# Mutational analysis of an antibody Fv modelled against ribosomal protein uS15c

A helical surface that mixes basic and aliphatic side chains makes two demands on a binder: hydrophobic patches must be covered, while the charges beside them must be paired or left in water. Small ribosomal subunit protein uS15c from Pentapetalae presents such a surface, with arginines and lysines interspersed among leucines. An antibody Fv directed at this site was mutated in steps chosen by a script, each made on the running best and compared with it. None of these binders was made or assayed, so all structures and binding effects are predictions.

Target sequence: MIRNSFIPIISQKENKENRGSVEFQVLSFTTKISRLTSHLKLHKTDYSAERGLRLILGKRQRLLAYLSKKKK

Starting design: VH: EVQLVESGGGLVQPGRSLRLSCAASGFTLRSYDTNWVRQAPGKGLEWVSGINSIINEKSYADSVQGRFTISRDNGKNSLYLQMNSLRAEDTALYFCAKGDDDIPYEDAFDVWGQGTMVTVSS VL: QSELTQPRSVSGSPGQSVTISCTGSSSNVLALAPVHWYQQHPGKAPKLLISGDNKRPSGVPDRFSGSKSGNTASLTISGLQAEDEADYYCQSSGTGALSYVFGTGTDVTVL

Co-folded model of the target and the binder:
């Protein structure tokens, strides 16, 4: 599934600071989450992939919490 | 044809417990994220709890964490919400809702039940 | 409580357009997650109206449209009809994993 409409428009607000880099990392994790989720729908007993998905979800959650606290 | 039907609501005193049920038909509940959403009389919608279909992770709103437990019985194709230590502010119509399968972990809720009313009052 | 702010009410005459805003409480949070919209008539369950910022599910009239710019999502009802009188809610992901947040809700009145 292509999710072009869900990709944030942060590139229009070009930002060289840590916040911009964190937003791009969130995008990267979102793509990986989508790929792992599609894989696990077909391979429900792939516990290594499931563990990987849990890890990436945790990493993305921490970045989103960071962005929520850094008011702008 | 796709349907969710909640039951188990009622009038209870504060501090007591209640268990809500949600029976799904027309789809396999295990295959989709499923959630509880509540609405206090005259108020807006509030997400309460959900369970993910891929990794079976459960999640809770801060307002109910530690008091409510979501669970699923795949054999009965049913979702449950065990509500302990009920408070007056838990008074609401409780909906069961199915996540769509479009954007992982960023669900829209595409099928809803009609809700079951929980009233917590002395 | 909800962290997505909507106007309390909007109104319009039949045939006109109304737009409902949905603004995140933290800057650019809605830019990173899809926004969904629900219609709720009195005494009824919510109905999914728009998903993924701008996609209409089957059966939803094309007079309903969604858009998003930065930290604000918008629902537009064009060609307003009497049956559009209802409450409308936006919804997106919360800050916790597998968590969700609804907007404060908007009462649409058809004059």
């Amino acid at each position: 599934m292509i999710r072009n409409s869900f990709i944030p428009i942060i590139s229009q607000k070009e930002n060289k600071e840590n916040r911009g880099s964190v937003e791009f990392q969130v995008l990267s994790f979102t793509t990986k989450i989508s790929r792992l989720t599609s894989h696990l729908k077909l391979h429900k007993t792939d516990y290594s992939a499931e563990r990987g998905l849990r890890l990436i979800l945790g990493k993305r959650q921490r970045l989103l919490a960071y962005l929520s606290k850094k008011k702008k | 044809e796709v349907q969710l039907v909640e039951s188990g609501g009622g009038l209870v005193q504060p501090g007591r417990s209640l268990r809500l049920s949600c029976a799904a038909s027309g789809f396999t509940l295990r295959s989709y994220d499923t959630n509880w959403v509540r609405q206090a009389p005259g108020k807006g919608l509030e997400w309460v709890s959900g369970i993910n279909s891929i990794i079976n992770e459960k999640s809770y709103a801060d307002s109910v964490q530690g008091r409510f437990t979501i669970s699923r019985d795949n054999g009965k194709n049913s979702l449950y919400l065990q509500m302990n230590s009920l408070r007056a502010e838990d008074t609401a119509l409780y909906f069961c809702a199915k996540g769509d399968d479009d954007i992982p972990y960023e669900d829209a809720f595409d099928v809803w039940g009609q809700g079951t009313m929980v009233t917590v009052s002395s | 409580q909800s962290e997505l702010t909507q106007p309390r009410s909007v109104s319009g005459s039949p045939g006109q357009s109304v737009t409902i805003s949905c603004t995140g409480s933290s800057s650019n949070v809605l830019a990173l997650a899809p926004v969904h919209w629900y219609q709720q008539h009195p005494g009824k369950a919510p109905k999914l109206l728009i998903s993924g910022d701008n996609k209409r599910p089957s059966g939803v009239p094309d007079r309903f449209s969604g858009s998003k710019s930065g930290n604000t999502a918008s629902l537009t009802i064009s060609g307003l009809q009497a049956e559009d009188e209802a409450d409308y809610y936006c919804q997106s992901s919360g800050t916790g994993a597998l968590s969700y947040v609804f907007g404060t809700g908007t009462d649409v009145t058809v004059l």

Residues are numbered sequentially along each chain, not by an antibody scheme. Binder residues carry the prefix VH or VL, and unprefixed residues belong to the target.

## 1. VL Gly96→Asn

In the starting design, VL Gly96 of CDR-L3 only grazed target Gln61. Its replacement by asparagine was predicted to be harmless but brought no gain, and it was not retained. The new amide made equally marginal contact with Gln61, while the binder shifted and VH Ile55 lost its packing against Glu50. The added side chain apparently found no useful partner.

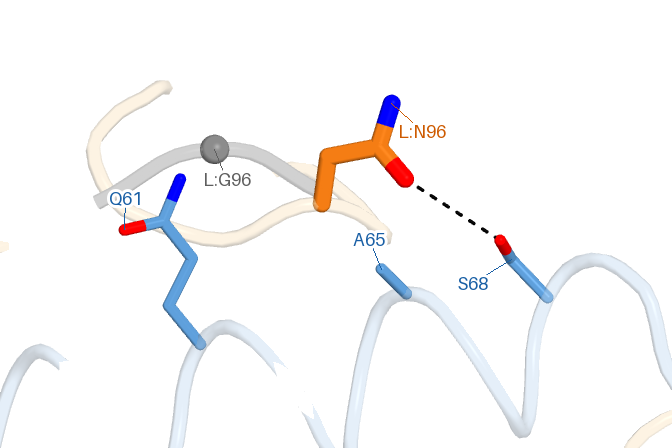
VL Gly96→Asn is shown with target Gln61, Ala65 and Ser68, with the old residue in gray, the new one in orange and target residues in blue. Here and below, any dashes link polar atoms that lie close in one sampled model; the text goes by what most predictions agree on, which may be fewer bonds.

## 2. VH Glu57→Val

VH Glu57, in CDR-H2, formed a salt bridge with Arg54. With valine in its place, the modelled interface deteriorated severely, and the starting design remained the running best. The variant could not be placed reliably on the target. Valine is short and uncharged, so loss of the ion pair was the likely cause.

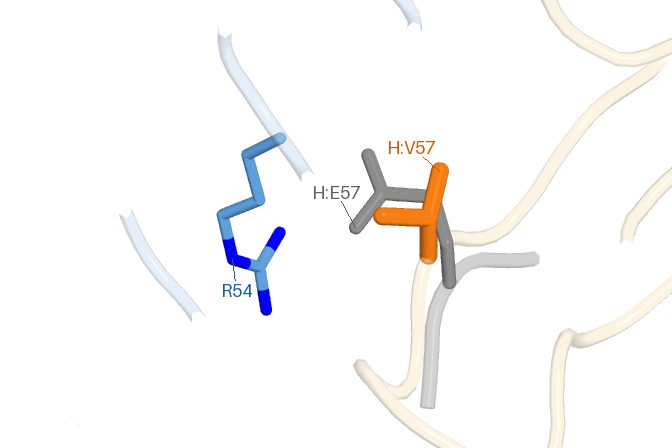
VH Glu57→Val is shown beside target Arg54.

## 3. VH Tyr105→Gly

This step removed the aromatic ring of VH Tyr105 in CDR-H3, which lay against Ile33, Leu53 and Leu57. The modelled interface improved, and the variant became the running best.

The glycine had no persistent target contact, but the binder settled into a different position. VH Ile103 now met Ser34, VH Pro104 reached Leu57, and VL Val29 rested on Leu67. The bulky ring may have prevented these contacts, or glycine may have allowed the loop a more suitable conformation. In either case, a residue with plausible hydrophobic contacts had not given the best overall fit.

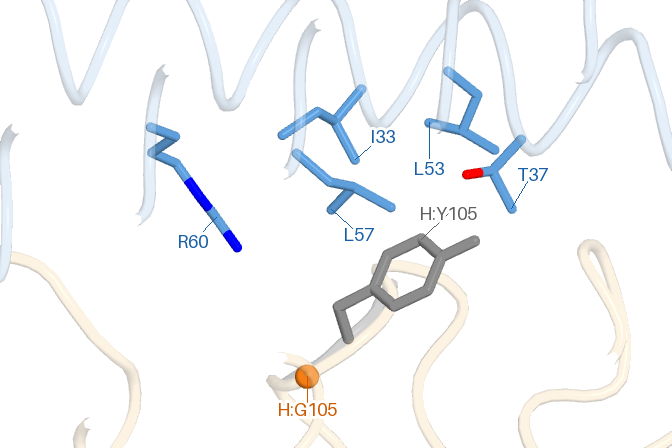
VH Tyr105→Gly is shown among target Ile33, Thr37, Leu53, Leu57 and Arg60.

## 4. VL Ala97→Ser

The methyl group of VL Ala97, in CDR-L3, sat against Gln61. Mutation to serine left the modelled interface about as good as before and was not carried forward. Serine only brushed Gln61, which suggested that the original contact contributed little.

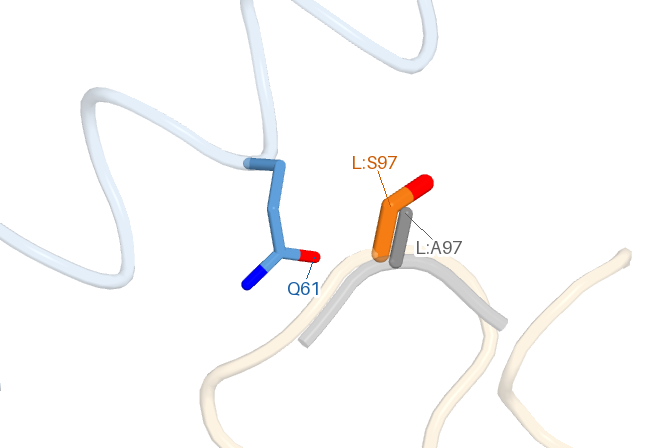
VL Ala97→Ser is shown next to target Gln61.

## 5. VH Asp102→Gly

In the running best, VH Asp102 of CDR-H3 lay against Lys41 and formed a salt bridge with it. Truncation to glycine was predicted to be harmless, though without benefit, so the aspartate stayed. Glycine made only glancing contact with Thr37 and Lys41, and a salt bridge between VH Glu106 and Arg3 also disappeared. These ion pairs may have gained little more in attraction than they cost in lost hydration.

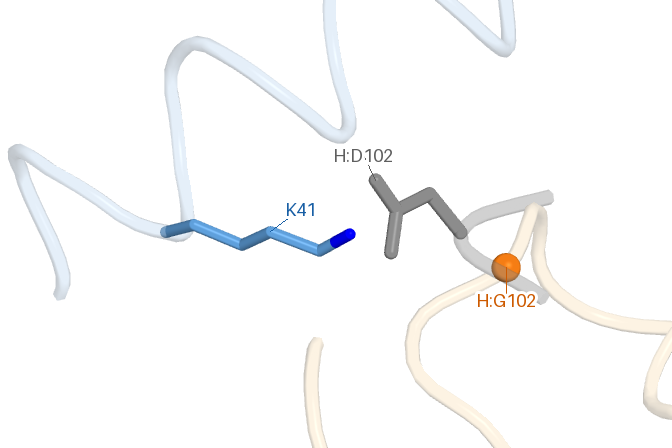
VH Asp102→Gly is shown with target Lys41.

## 6. VL His36→Gln

VL His36, a CDR-L1 residue with no sustained target contact, was changed to glutamine. The modelled interface deteriorated, and the mutation was discarded. Glutamine did not engage the target either, but VL Val29 lost its contact with Leu67. Direct contacts at the mutated position did not explain the result; the histidine may have helped to position its loop.

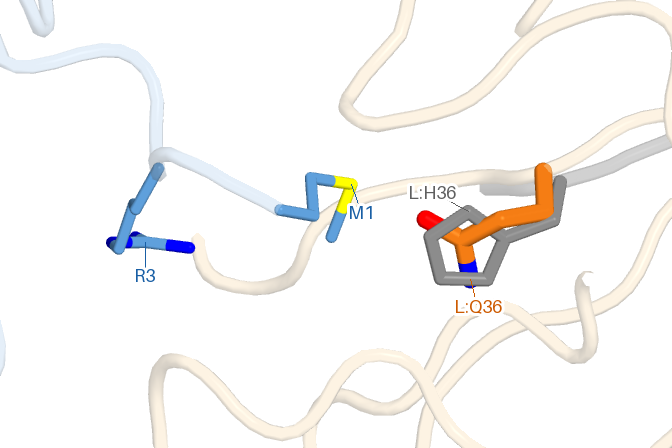
VL His36→Gln is shown with target Met1 and Arg3.

## 7. VH Ile55→Asn

VH Ile55 of CDR-H2 nestled against Glu50, Leu53 and Arg54, and also made a backbone hydrogen bond to Arg54. Asparagine here was predicted to be very harmful and was rejected. No dependable binding geometry emerged. Because the two side chains are similar in size, the likely difficulty was placing a polar amide where a branched hydrocarbon had covered the leucine and the aliphatic stems of its charged neighbors.

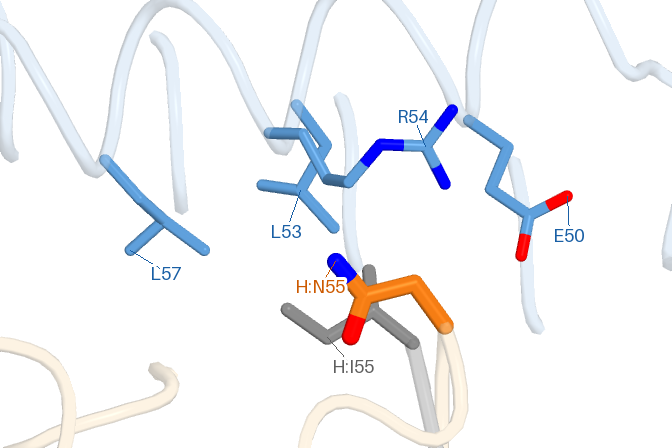
VH Ile55→Asn is shown among target Glu50, Leu53, Arg54 and Leu57.

## 8. VH Ile54→Asp

The adjacent VH Ile54, which contacted Thr37, Leu40 and Lys41, was replaced by aspartate. The modelled interface deteriorated sharply, so isoleucine was kept. Aspartate did form a salt bridge with Lys41, but the earlier packing was gone. The new ion pair probably could not repay the loss of nonpolar contact and the cost of partly desolvating a carboxylate.

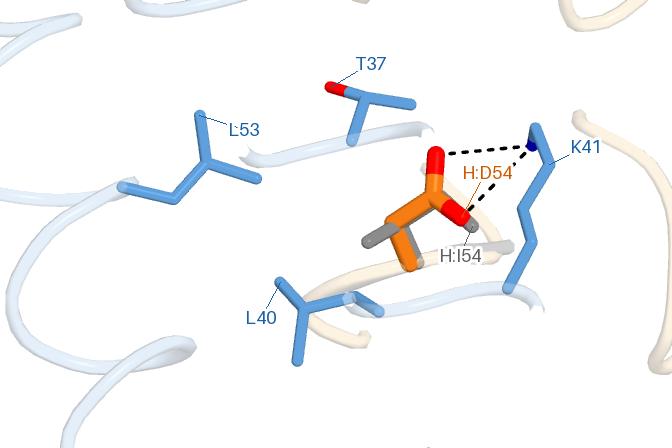
VH Ile54→Asp is shown with target Thr37, Leu40, Lys41 and Leu53.

## 9. VL Gly52→Pro

In CDR-L2, VL Gly52 had no lasting contact with the target. Introducing proline made no appreciable difference to the modelled interface, and the running best stood. Proline likewise stayed out of steady contact, and its backbone restriction seemed to be tolerated at this peripheral position.

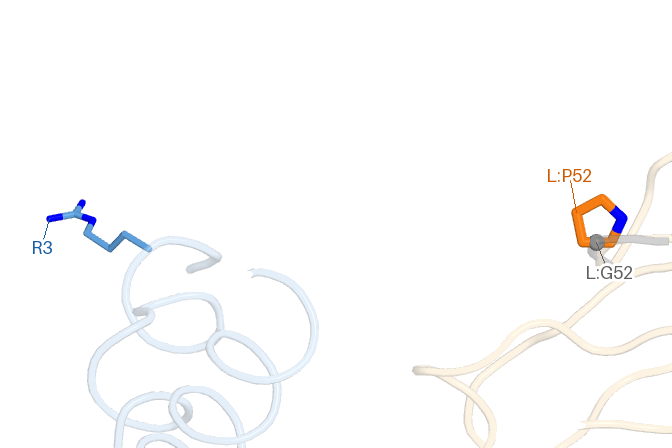
VL Gly52→Pro is shown with target Arg3.

## 10. VL Pro34→Tyr

VL Pro34 of CDR-L1 rested against Arg3 in the running best. Its mutation to tyrosine was predicted to be harmful and was not adopted. Despite its greater size, tyrosine held no stable target contact. The loss of the Arg3 contact, perhaps together with the loss of proline's restraint on the loop, could account for the decline.

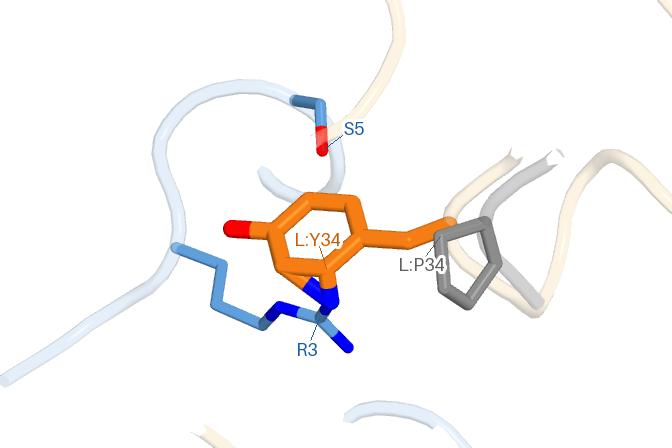
VL Pro34→Tyr is shown with target Arg3 and Ser5.

## 11. VL Ala33→Phe

VL Ala33, also in CDR-L1, made only faint contact with Phe6. When it was enlarged to phenylalanine, the modelled interface neither improved nor deteriorated appreciably, and alanine remained. The ring lay against Arg60 and Leu64, and VL Leu98 gained contact with Leu57. These additions did not explain the neutral outcome, although the cost of accommodating a large ring may have offset them.

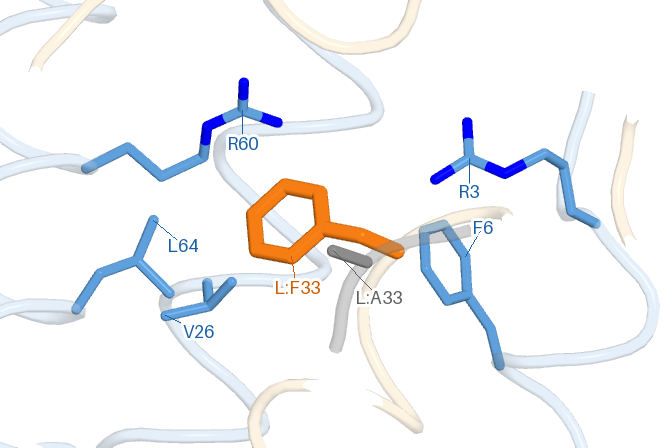
VL Ala33→Phe is shown among target Arg3, Phe6, Val26, Arg60 and Leu64.

## 12. VH Glu57→Tyr

VH Glu57, which now both lay along Arg54 and paired with its charge, was changed to tyrosine. The prediction was that this was harmful, and glutamate was retained. Tyrosine formed no consistent contact with the target. Aromatic rings can stack on arginine, but neither this ring nor the earlier valine replaced the carboxylate, pointing to a preference for negative charge here.

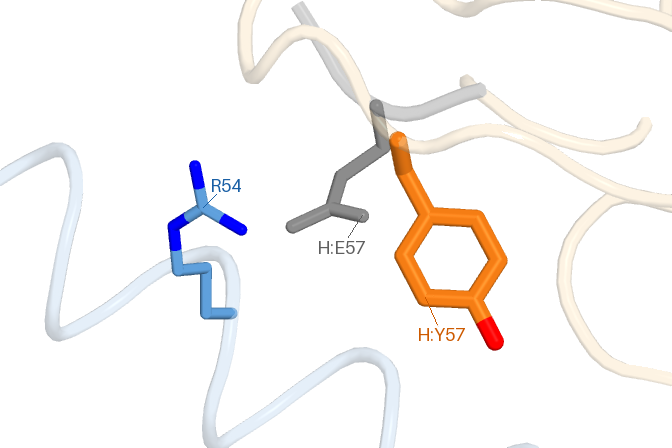
VH Glu57→Tyr is shown beside target Arg54.

## 13. VL Val29→Ser

VL Val29 of CDR-L1 contacted Leu67 and Ser68, near the target's C-terminus. Serine was predicted to be harmless, but offered no advantage and was not kept. It made no regular target contact, and VL Leu32 also parted from Leu27. This edge of the interface therefore seemed to contribute little, implying that the lost Leu67 contact alone was unlikely to explain step 6.

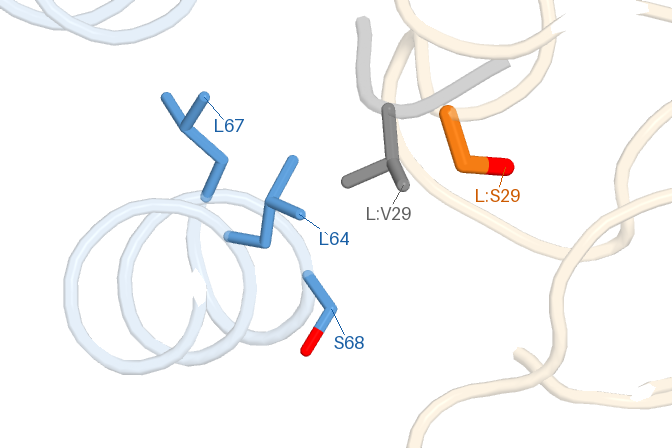
VL Val29→Ser is shown with target Leu64, Leu67 and Ser68.

## 14. VH Pro104→Arg

Within CDR-H3, VH Pro104 was seated against Thr37 and Leu57. Arginine caused the modelled interface to deteriorate greatly, and proline was preserved. The variant's placement was too uncertain for contacts to be assigned. A long cationic side chain was probably ill suited to a partly nonpolar spot on a basic protein, and removing proline may also have loosened the loop.

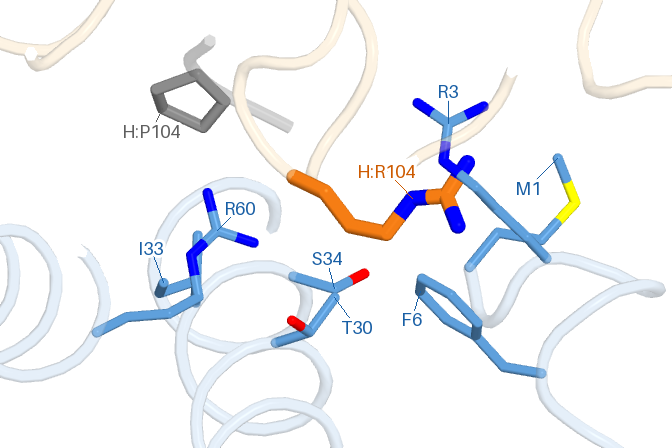
VH Pro104→Arg, superimposed on the earlier design's pose, is shown with target Met1, Arg3, Phe6, Thr30, Ile33, Ser34 and Arg60.

## 15. VL Ala33→Ile

VL Ala33, still scarcely in contact with Phe6, was mutated to isoleucine. This was predicted to be helpful, and the variant became the running best. Isoleucine packed against Leu64, while the salt bridge between VH Glu106 and Arg3 was lost. Phenylalanine had also reached Leu64 without benefit, so the gain probably depended on how the smaller, branched side chain fitted there.

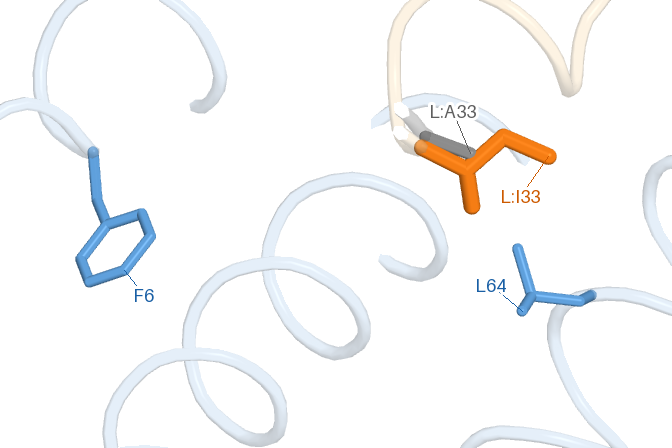
VL Ala33→Ile is shown with target Phe6 and Leu64.

## The final design and the preferences of the site

The best design overall carried VH Tyr105→Gly/VL Ala33→Ile. Its interface was modelled with confidence and was greatly improved over that of the starting design.

Final design: VH: EVQLVESGGGLVQPGRSLRLSCAASGFTLRSYDTNWVRQAPGKGLEWVSGINSIINEKSYADSVQGRFTISRDNGKNSLYLQMNSLRAEDTALYFCAKGDDDIPGEDAFDVWGQGTMVTVSS VL: QSELTQPRSVSGSPGQSVTISCTGSSSNVLALIPVHWYQQHPGKAPKLLISGDNKRPSGVPDRFSGSKSGNTASLTISGLQAEDEADYYCQSSGTGALSYVFGTGTDVTVL

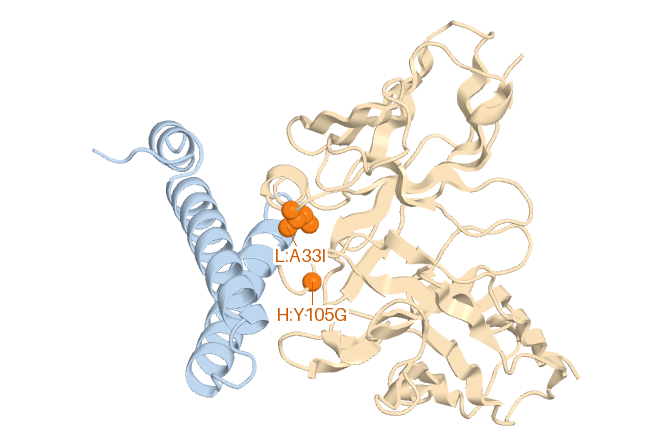
The whole final complex is shown with the target in pale blue, the binder in pale orange and the side chains that differ from the start as orange spheres.

The predictions favored a binder anchored by CDR-H2, with hydrophobic VH Ile54 against Thr37, Leu40 and Lys41, hydrophobic VH Ile55 against Leu53 and Arg54, and acidic VH Glu57 paired with Arg54. In CDR-H3 they favored compact residues, with VH Pro104 on Leu57 and VH Gly105 beside it. In CDR-L1 they favored branched, aliphatic VL Ile33 against Leu64, along with retention of VL Pro34 and VL His36, possibly for loop shape. The salt bridge from VH Glu106 to Arg60 and the packing of VL Leu32 were also present in the final model, but neither residue was mutated, so their importance remained unknown.

The changes to avoid, according to the models, were polar replacements for the CDR-H2 isoleucines, even one that gained a salt bridge, as well as removal of the acid facing Arg54 and large side chains at VH positions 104 and 105. VH position 102 and VL positions 29, 52, 96 and 97 tolerated the mutations tried. Overall, the predictions favored well-fitted aliphatic packing and a carboxylate at Arg54 over added bulk or charge pairing wherever it was available.